Interviewer: The target is an SH3 domain-containing protein from Alphaproteobacteria: MRYRVIEGWTATYPTAIAVRRGDPVTLDGRRDDWEGHLWVWAQARDGCEGWIPDDCVADGQATRDFDAMELTCGAGAILEGIEQTHGWVLCRASDGRSGWVPSNTLVALSD

The starting antibody Fv is: VH: QVQLQESGPGLVKPSQTLSLTCSFSGFSLDLMGVILGWIRQPSGKGLEWLAYIAAFGYKYYNPSLKSRLTISKDTSKNQVSLKITSVTAADTAVYFCARGRRGTFDYWGQGTLVTVSS VL: DIQMTQSTSSLSASVGDRVTITCRASQRIEDHLAWYQQKPGKAVKLLIYVASSLQSGVPSRFSGSGSGTDYTLTISSLQQEDFATYFCQQGYGYPFTFGQGTKLEIK

In silico complex, binder last:
Amino acid sequence: MRYRVIEGWTATYPTAIAVRRGDPVTLDGRRDDWEGHLWVWAQARDGCEGWIPDDCVADGQATRDFDAMELTCGAGAILEGIEQTHGWVLCRASDGRSGWVPSNTLVALSD
Amino acid sequence: QVQLQESGPGLVKPSQTLSLTCSFSGFSLDLMGVILGWIRQPSGKGLEWLAYIAAFGYKYYNPSLKSRLTISKDTSKNQVSLKITSVTAADTAVYFCARGRRGTFDYWGQGTLVTVSS
Amino acid sequence: DIQMTQSTSSLSASVGDRVTITCRASQRIEDHLAWYQQKPGKAVKLLIYVASSLQSGVPSRFSGSGSGTDYTLTISSLQQEDFATYFCQQGYGYPFTFGQGTKLEIK
Repeated sequence: MRYRVIEGWTATYPTAIAVRRGDPVTLDGRRDDWEGHLWVWAQARDGCEGWIPDDCVADGQATRDFDAMELTCGAGAILEGIEQTHGWVLCRASDGRSGWVPSNTLVALSD
Repeated sequence: QVQLQESGPGLVKPSQTLSLTCSFSGFSLDLMGVILGWIRQPSGKGLEWLAYIAAFGYKYYNPSLKSRLTISKDTSKNQVSLKITSVTAADTAVYFCARGRRGTFDYWGQGTLVTVSS
Repeated sequence: DIQMTQSTSSLSASVGDRVTITCRASQRIEDHLAWYQQKPGKAVKLLIYVASSLQSGVPSRFSGSGSGTDYTLTISSLQQEDFATYFCQQGYGYPFTFGQGTKLEIK
């Protein structure tokens, strides 16, 4: 699925939490509701911290791979959508950069 | 309603540490995509971004000043502090705190003047 | 660091005039450009974000345009309350940087 950016996004963090399925993940109960989707603040093995989808953790372990890196992008850019979850789309830009972009800044293009 | 208010010492002597506080209300700093930044403006000059703090103490400093800056927050009081060590006359400025999102600062305090003078 | 240049430091105009203020980035910033209004003794006010989006509560006489490295703030019919200093700011790369400002004065 391809998307057009209708409103630009700037990555909030220069670096991001990343986990692999089965990694230990610590939660302290801190959470945020992003457009009806629940995100939890998590700590990974390497001491990195960040927001992850609530279904990315169960019983103290990551349930799947997740890299929270965001993509800085401008209005009018065309992005390739790789994955969608919790109000965000994992995108690849034409220059090869990848990262998460809020769904509400995108419009899907017809094939 | 989003509000931010800076407070500071007014006058600081050279070589001392400048301490500033931003008190805020109407939003949580511990939400996705939200930052609180410090920006300063020397008299008759442009704005210089200093640092931000974000959810749960994530911090980023302007590299040109990083060795002299410390930013921290007190979540129980909705306050953010900035310290600048070893001040000189070049640190005389109006200091602002501002809420940021998307690389943009949508709410600012009124600013507080700090003068470095012997 | 991305350098932001406002080539005009001061501009004189009359109420009712159409005013343009320009800002140039030292590299392409993908429309990550904000415009701010500053008046003495008041909090800085965001006018435009992402080059052309109008902040909530800002009068429609303000508009932003431009792309790549060159950006413009336009006030279509100047009002008495619009006499202020205007700054651009890039939000594309860290550290965020500002133009040096354009002071809009009454003629």

All structures and binding outcomes here come from computation, not measurement.

The first mutant is heavy-chain Y52->F, numbering each chain sequentially. What does the tyrosine touch, and how does the swap fare?

Designer: Y52 hydrogen-bonds to the backbone of target T12. The mutant ranks about the same, so the start remains the running best. Phenylalanine lacks the hydroxyl for that bond but rests against target P14, which suggests the bond is dispensable while the ring stays.

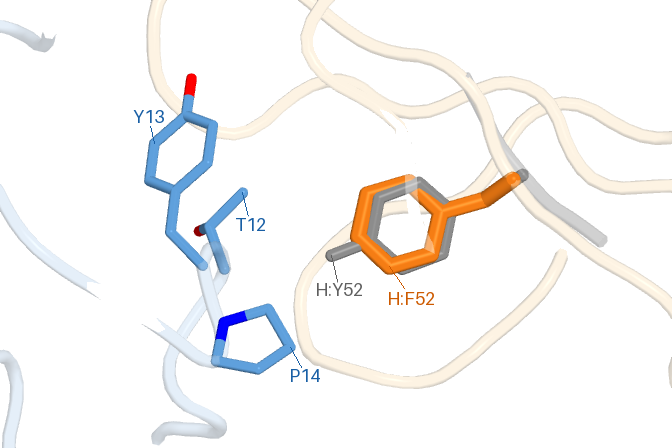
Heavy-chain Y52->F, with the old side chain gray, the new one orange, and target T12, Y13 and P14 blue. Only one of the repeated predictions is pictured each time, with dashes for its possible hydrogen bonds; a bond that most other predictions lack is treated as absent in the text.

Interviewer: What about heavy-chain Y60->V?

Designer: Y60 lies against target P14. Valine makes a far poorer predicted binder, with no reliable placement on the target. Aromatic rings stack well on proline, and a short, branched side chain probably cannot supply that surface.

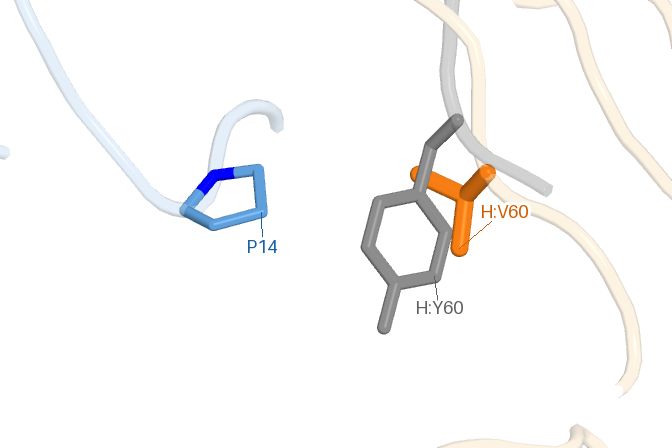
Heavy-chain Y60->V beside target P14.

Interviewer: How does light-chain E30->D do?

Designer: E30 only grazes target T72 through A75 and R97. The ranking hardly moves, and glutamate stays. Aspartate just brushes target G74, while light-chain H32 stops packing against target W9. Shortening such a loosely engaged side chain seems to matter little.

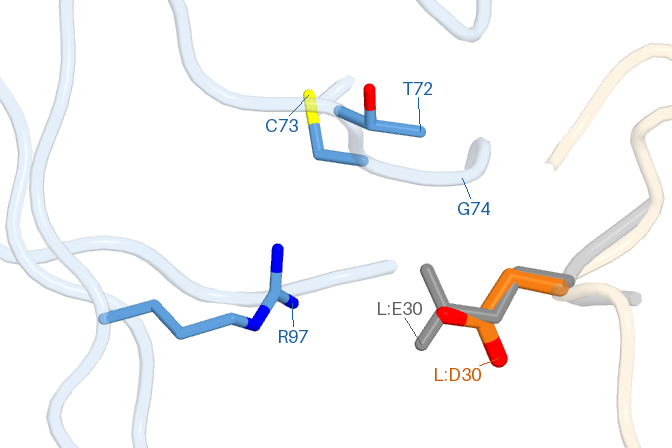
Light-chain E30->D with target T72, C73, G74 and R97.

Interviewer: And reversing a charge, with heavy-chain R102->E?

Designer: R102 lies against target E7 and W9, forms a salt bridge with E7, and hydrogen-bonds through its backbone to target T10. The swap is expected to hurt badly. No dependable complex emerges, but the likely cause is that attraction to E7 becomes repulsion between two acids.

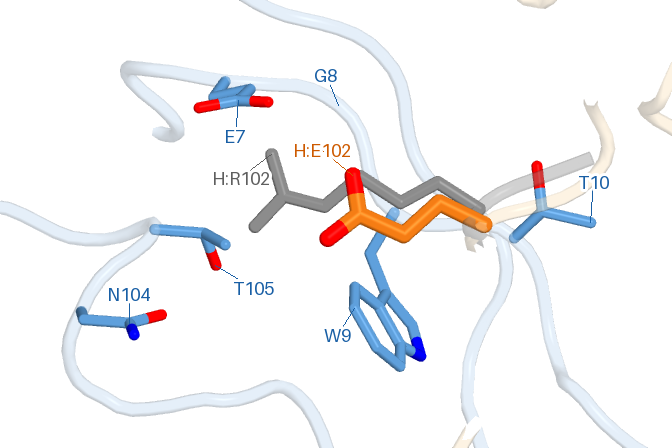
Heavy-chain R102->E with target E7, W9, T10 and their neighbors.

Interviewer: What happens with heavy-chain Y58->W?

Designer: Y58 sits against target Y13 and P14. Tryptophan ranks about level and is not kept. It holds on to Y13 but not P14, and light-chain H32 loses its packing on target W9 and its hydrogen bond to target T10. The broad ring may make up for those losses.

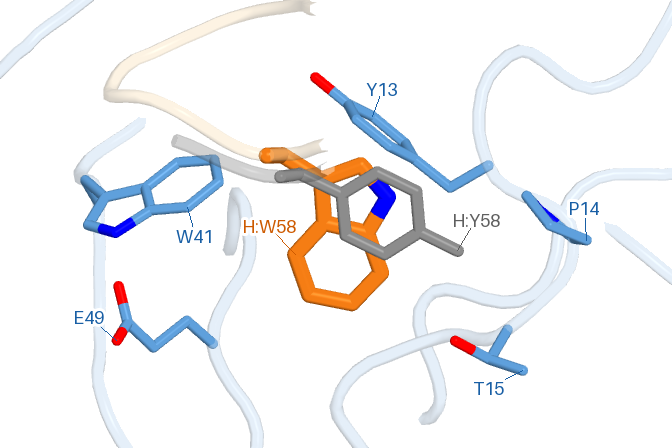
Heavy-chain Y58->W with target Y13, P14, T15, W41 and E49.

Interviewer: And heavy-chain Y52->W?

Designer: This again replaces the tyrosine bonded to the backbone of target T12. The mutant ranks far worse, and its position on the target is uncertain. Since phenylalanine is tolerated, the missing hydroxyl is an unlikely explanation. More probably, the double ring is too bulky.

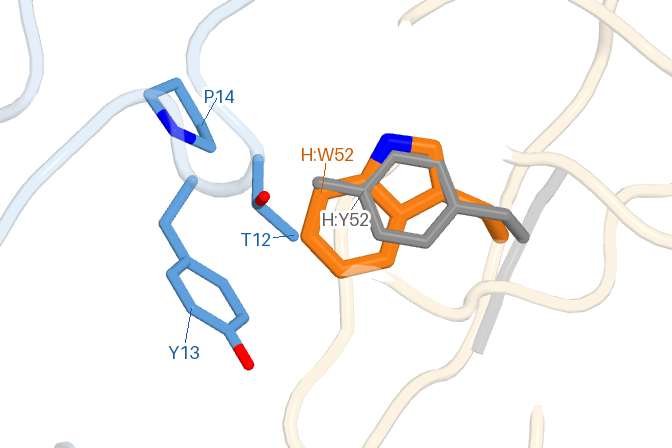
Heavy-chain Y52->W beside target T12, Y13 and P14.

Interviewer: What does light-chain Y94->F do?

Designer: Y94 hydrogen-bonds to the backbone of target A11 and T12 and leans on P14. Phenylalanine gives a much poorer predicted binder, without a trustworthy bound structure. Only the hydroxyl is removed, so its bonds appear important here, unlike the one at heavy-chain 52.

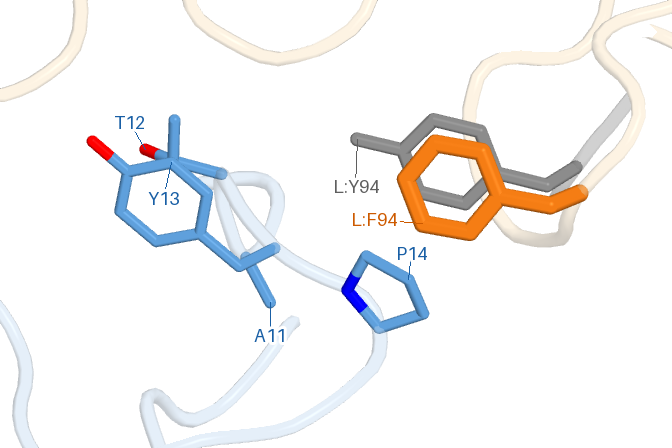
Light-chain Y94->F with target A11 through P14.

Interviewer: How about heavy-chain R101->Y?

Designer: R101 makes only glancing contact with target W34. Tyrosine ranks better, and this mutant becomes the running best. The new ring packs against target W9, and an aromatic face plausibly suits these tryptophans better than a flexible, charged side chain that scarcely engages them.

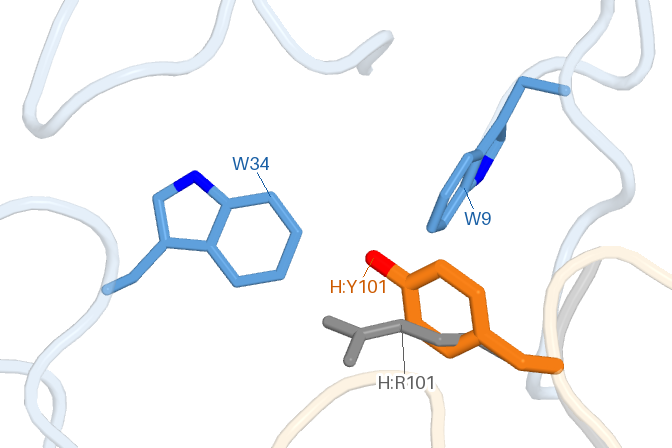
Heavy-chain R101->Y with target W9 and W34.

Interviewer: On that background, what about light-chain H32->L?

Designer: In the running best, H32 contacts target G8, W9, T72 and C73, with hydrogen bonds to the backbone of W9 and C73. The swap is expected to help and is carried forward. Leucine retains only the G8 contact, so the contacts do not explain the gain. Perhaps it is less costly to bury than polar histidine.

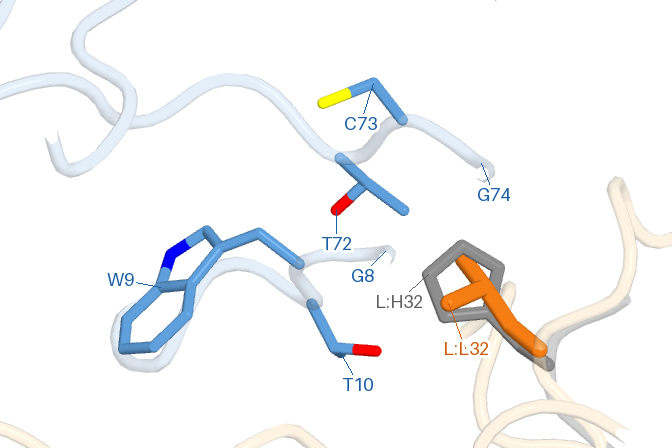
Light-chain H32->L with target G8 through T10 and T72 through G74.

Interviewer: What comes of heavy-chain M32->R?

Designer: M32 nestles among target D32, W34, W39, W51 and W88, its backbone hydrogen-bonded to D32. Arginine ranks far worse. It still touches the tryptophans and gains a salt bridge to target E70, but the D32 contacts vanish and heavy-chain A55 comes off target W41. The bridge probably cannot repay the cost of fitting a longer, charged residue into this aromatic pocket.

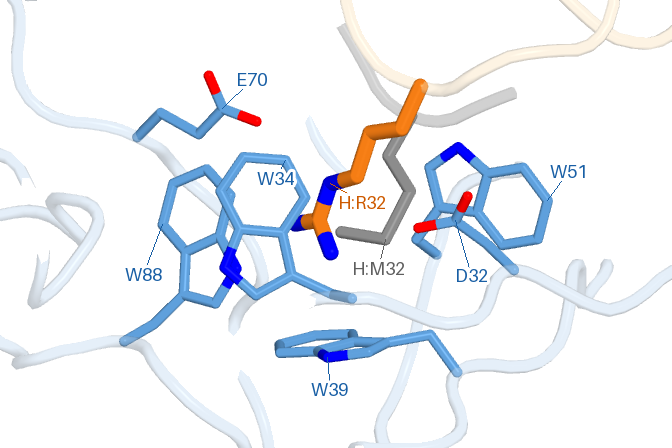
Heavy-chain M32->R with target D32, W34, W39, W51, E70 and W88.

Interviewer: And heavy-chain G33->A?

Designer: G33 skims target T12 and Y13. The alanine mutant is a better predicted binder and takes over as the running best. It contacts target W9 and W34, so the added methyl likely fills a small hydrophobic gap. It may also steady the loop.

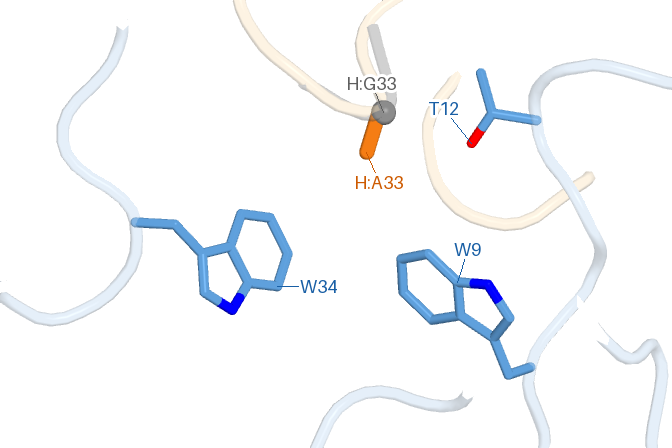
Heavy-chain G33->A with target W9, T12 and W34.

Interviewer: Where does heavy-chain Y58->H land?

Designer: Y58 still sits against target Y13 and P14, and now also hydrogen-bonds to the side chain and backbone of T15. Histidine ranks worse, so tyrosine stays. Only the Y13 contact survives. Tryptophan also keeps only Y13 yet is tolerated on the earlier background, so histidine's smaller, more polar ring may be the problem.

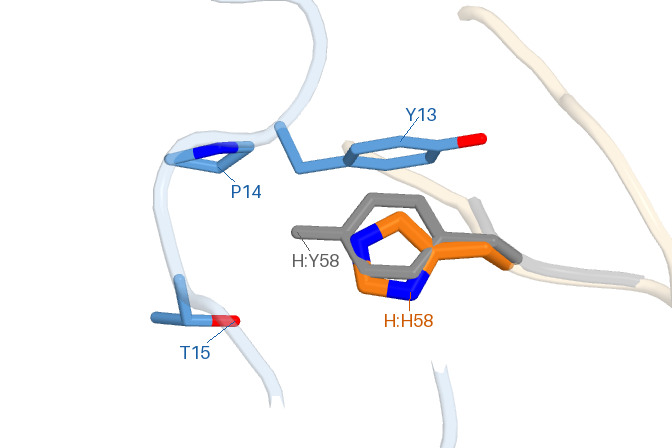
Heavy-chain Y58->H beside target Y13, P14 and T15.

Interviewer: What about heavy-chain M32->T?

Designer: This is the methionine that fills the target's tryptophan pocket beside D32. Threonine is expected to hurt greatly. It hydrogen-bonds to target D32 and touches W34, but no longer packs against W39, W51 or W88. Taken with arginine, this suggests the pocket needs both reach and nonpolar character.

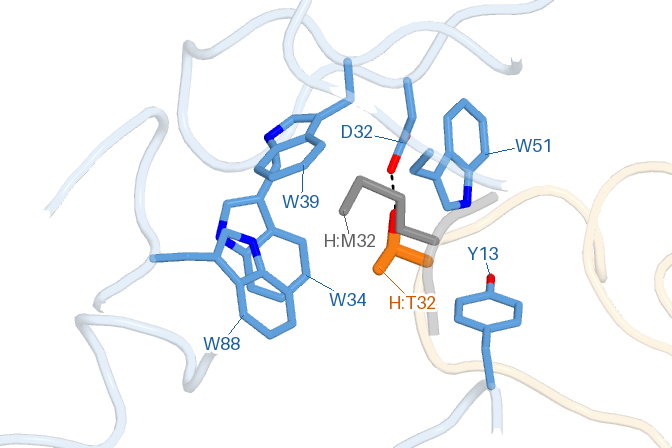
Heavy-chain M32->T with target Y13, D32, W34, W39, W51 and W88.

Interviewer: How does heavy-chain G103->Q fare?

Designer: G103 has only faint contact with target T10. Glutamine makes a far poorer predicted binder. It presses against T10, which loses both its hydrogen bond to the heavy-chain R102 backbone and its packing with light-chain F96. The added side chain apparently crowds out those partners.

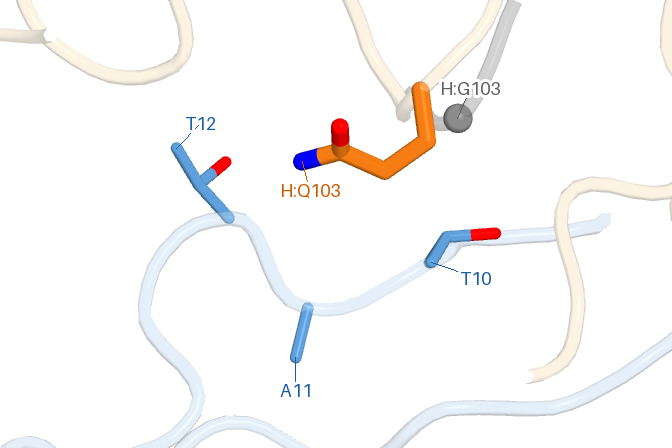
Heavy-chain G103->Q with target T10, A11 and T12.

Interviewer: And light-chain V50->Y?

Designer: V50 rests on target G8. The ranking is essentially unchanged, so valine stays. Tyrosine contacts target E7 and G8 and hydrogen-bonds to the G8 backbone, while light-chain L32 picks up target C73 and G74. However, heavy-chain Y101 loses target W9, so the gains and the loss may cancel.

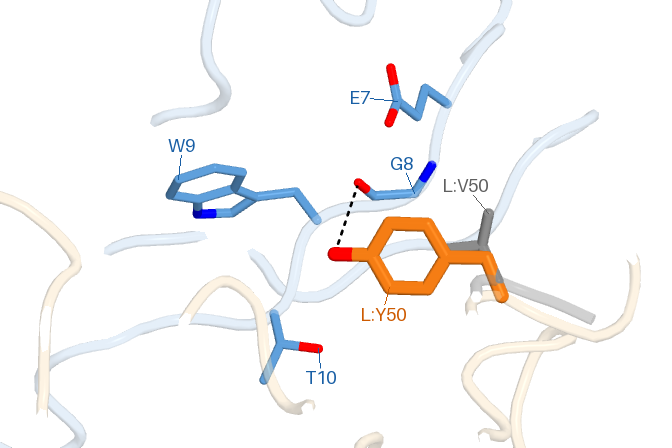
Light-chain V50->Y with target E7 through T10.

Interviewer: What does light-chain E30->S do?

Designer: In the running best, E30 forms a salt bridge with target R97 and a hydrogen bond to the G74 backbone. Serine ranks about the same and is not adopted. It merely brushes target G74 and A75, while light-chain L32 gains contact with target W9. The glutamate's polar contacts seem to add little, perhaps because water competes for them.

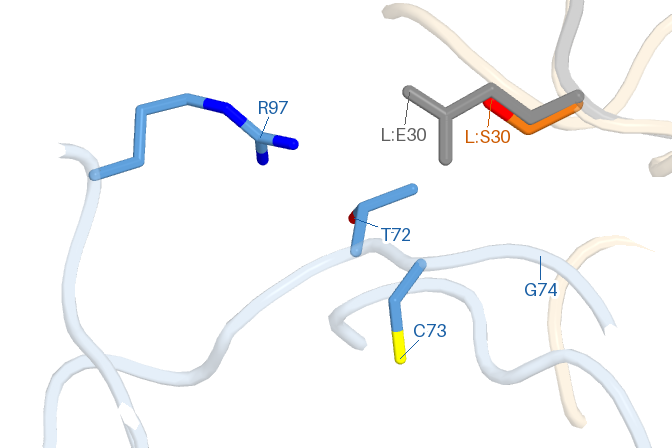
Light-chain E30->S with target T72, C73, G74 and R97.

Interviewer: Which design is best overall?

Designer: It combines heavy-chain R101->Y/G33->A with light-chain H32->L. It ranks far better than the start, and its interface is predicted with confidence.

Its sequence is: VH: QVQLQESGPGLVKPSQTLSLTCSFSGFSLDLMAVILGWIRQPSGKGLEWLAYIAAFGYKYYNPSLKSRLTISKDTSKNQVSLKITSVTAADTAVYFCARGYRGTFDYWGQGTLVTVSS VL: DIQMTQSTSSLSASVGDRVTITCRASQRIEDLLAWYQQKPGKAVKLLIYVASSLQSGVPSRFSGSGSGTDYTLTISSLQQEDFATYFCQQGYGYPFTFGQGTKLEIK

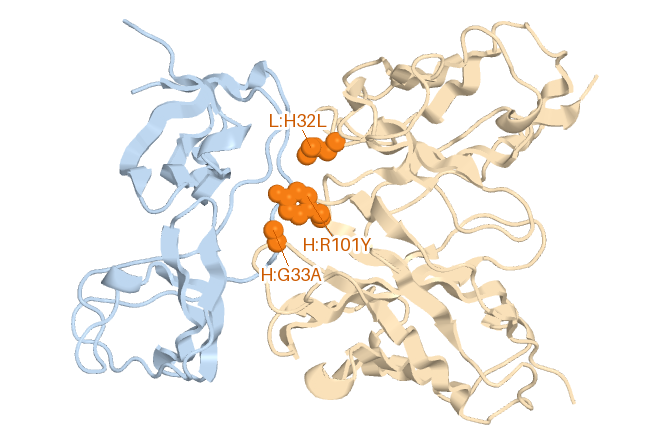
The whole final complex, with the target pale blue, the binder pale orange, and side chains that differ from the start as orange spheres.

Interviewer: So what does this target want from a binder?

Designer: The predictions favor nonpolar packing on the target's tryptophans. That means a long, uncharged methionine at heavy-chain 32 for the W34, W39, W51 and W88 pocket, with a small alanine at heavy-chain 33 and an aromatic tyrosine at heavy-chain 101 against W9. Beside target G8, they prefer leucine to histidine at light-chain 32.

Along target A11 to T15, they favor aromatic rings: tyrosine at heavy-chain 60, tyrosine or phenylalanine at heavy-chain 52, and tyrosine or tryptophan at heavy-chain 58. The key polar anchors appear to be the light-chain Y94 hydroxyl on the target backbone and positively charged heavy-chain R102 opposite target E7. Light-chain 30 and 50 tolerate the swaps tried, with no clear gain.

The predictions argue against a charged or short polar residue at heavy-chain 32 and an acid at heavy-chain 102. They also disfavor extra bulk at heavy-chain 52 or 103, smaller side chains at heavy-chain 58 or 60, and loss of the hydroxyl at light-chain 94.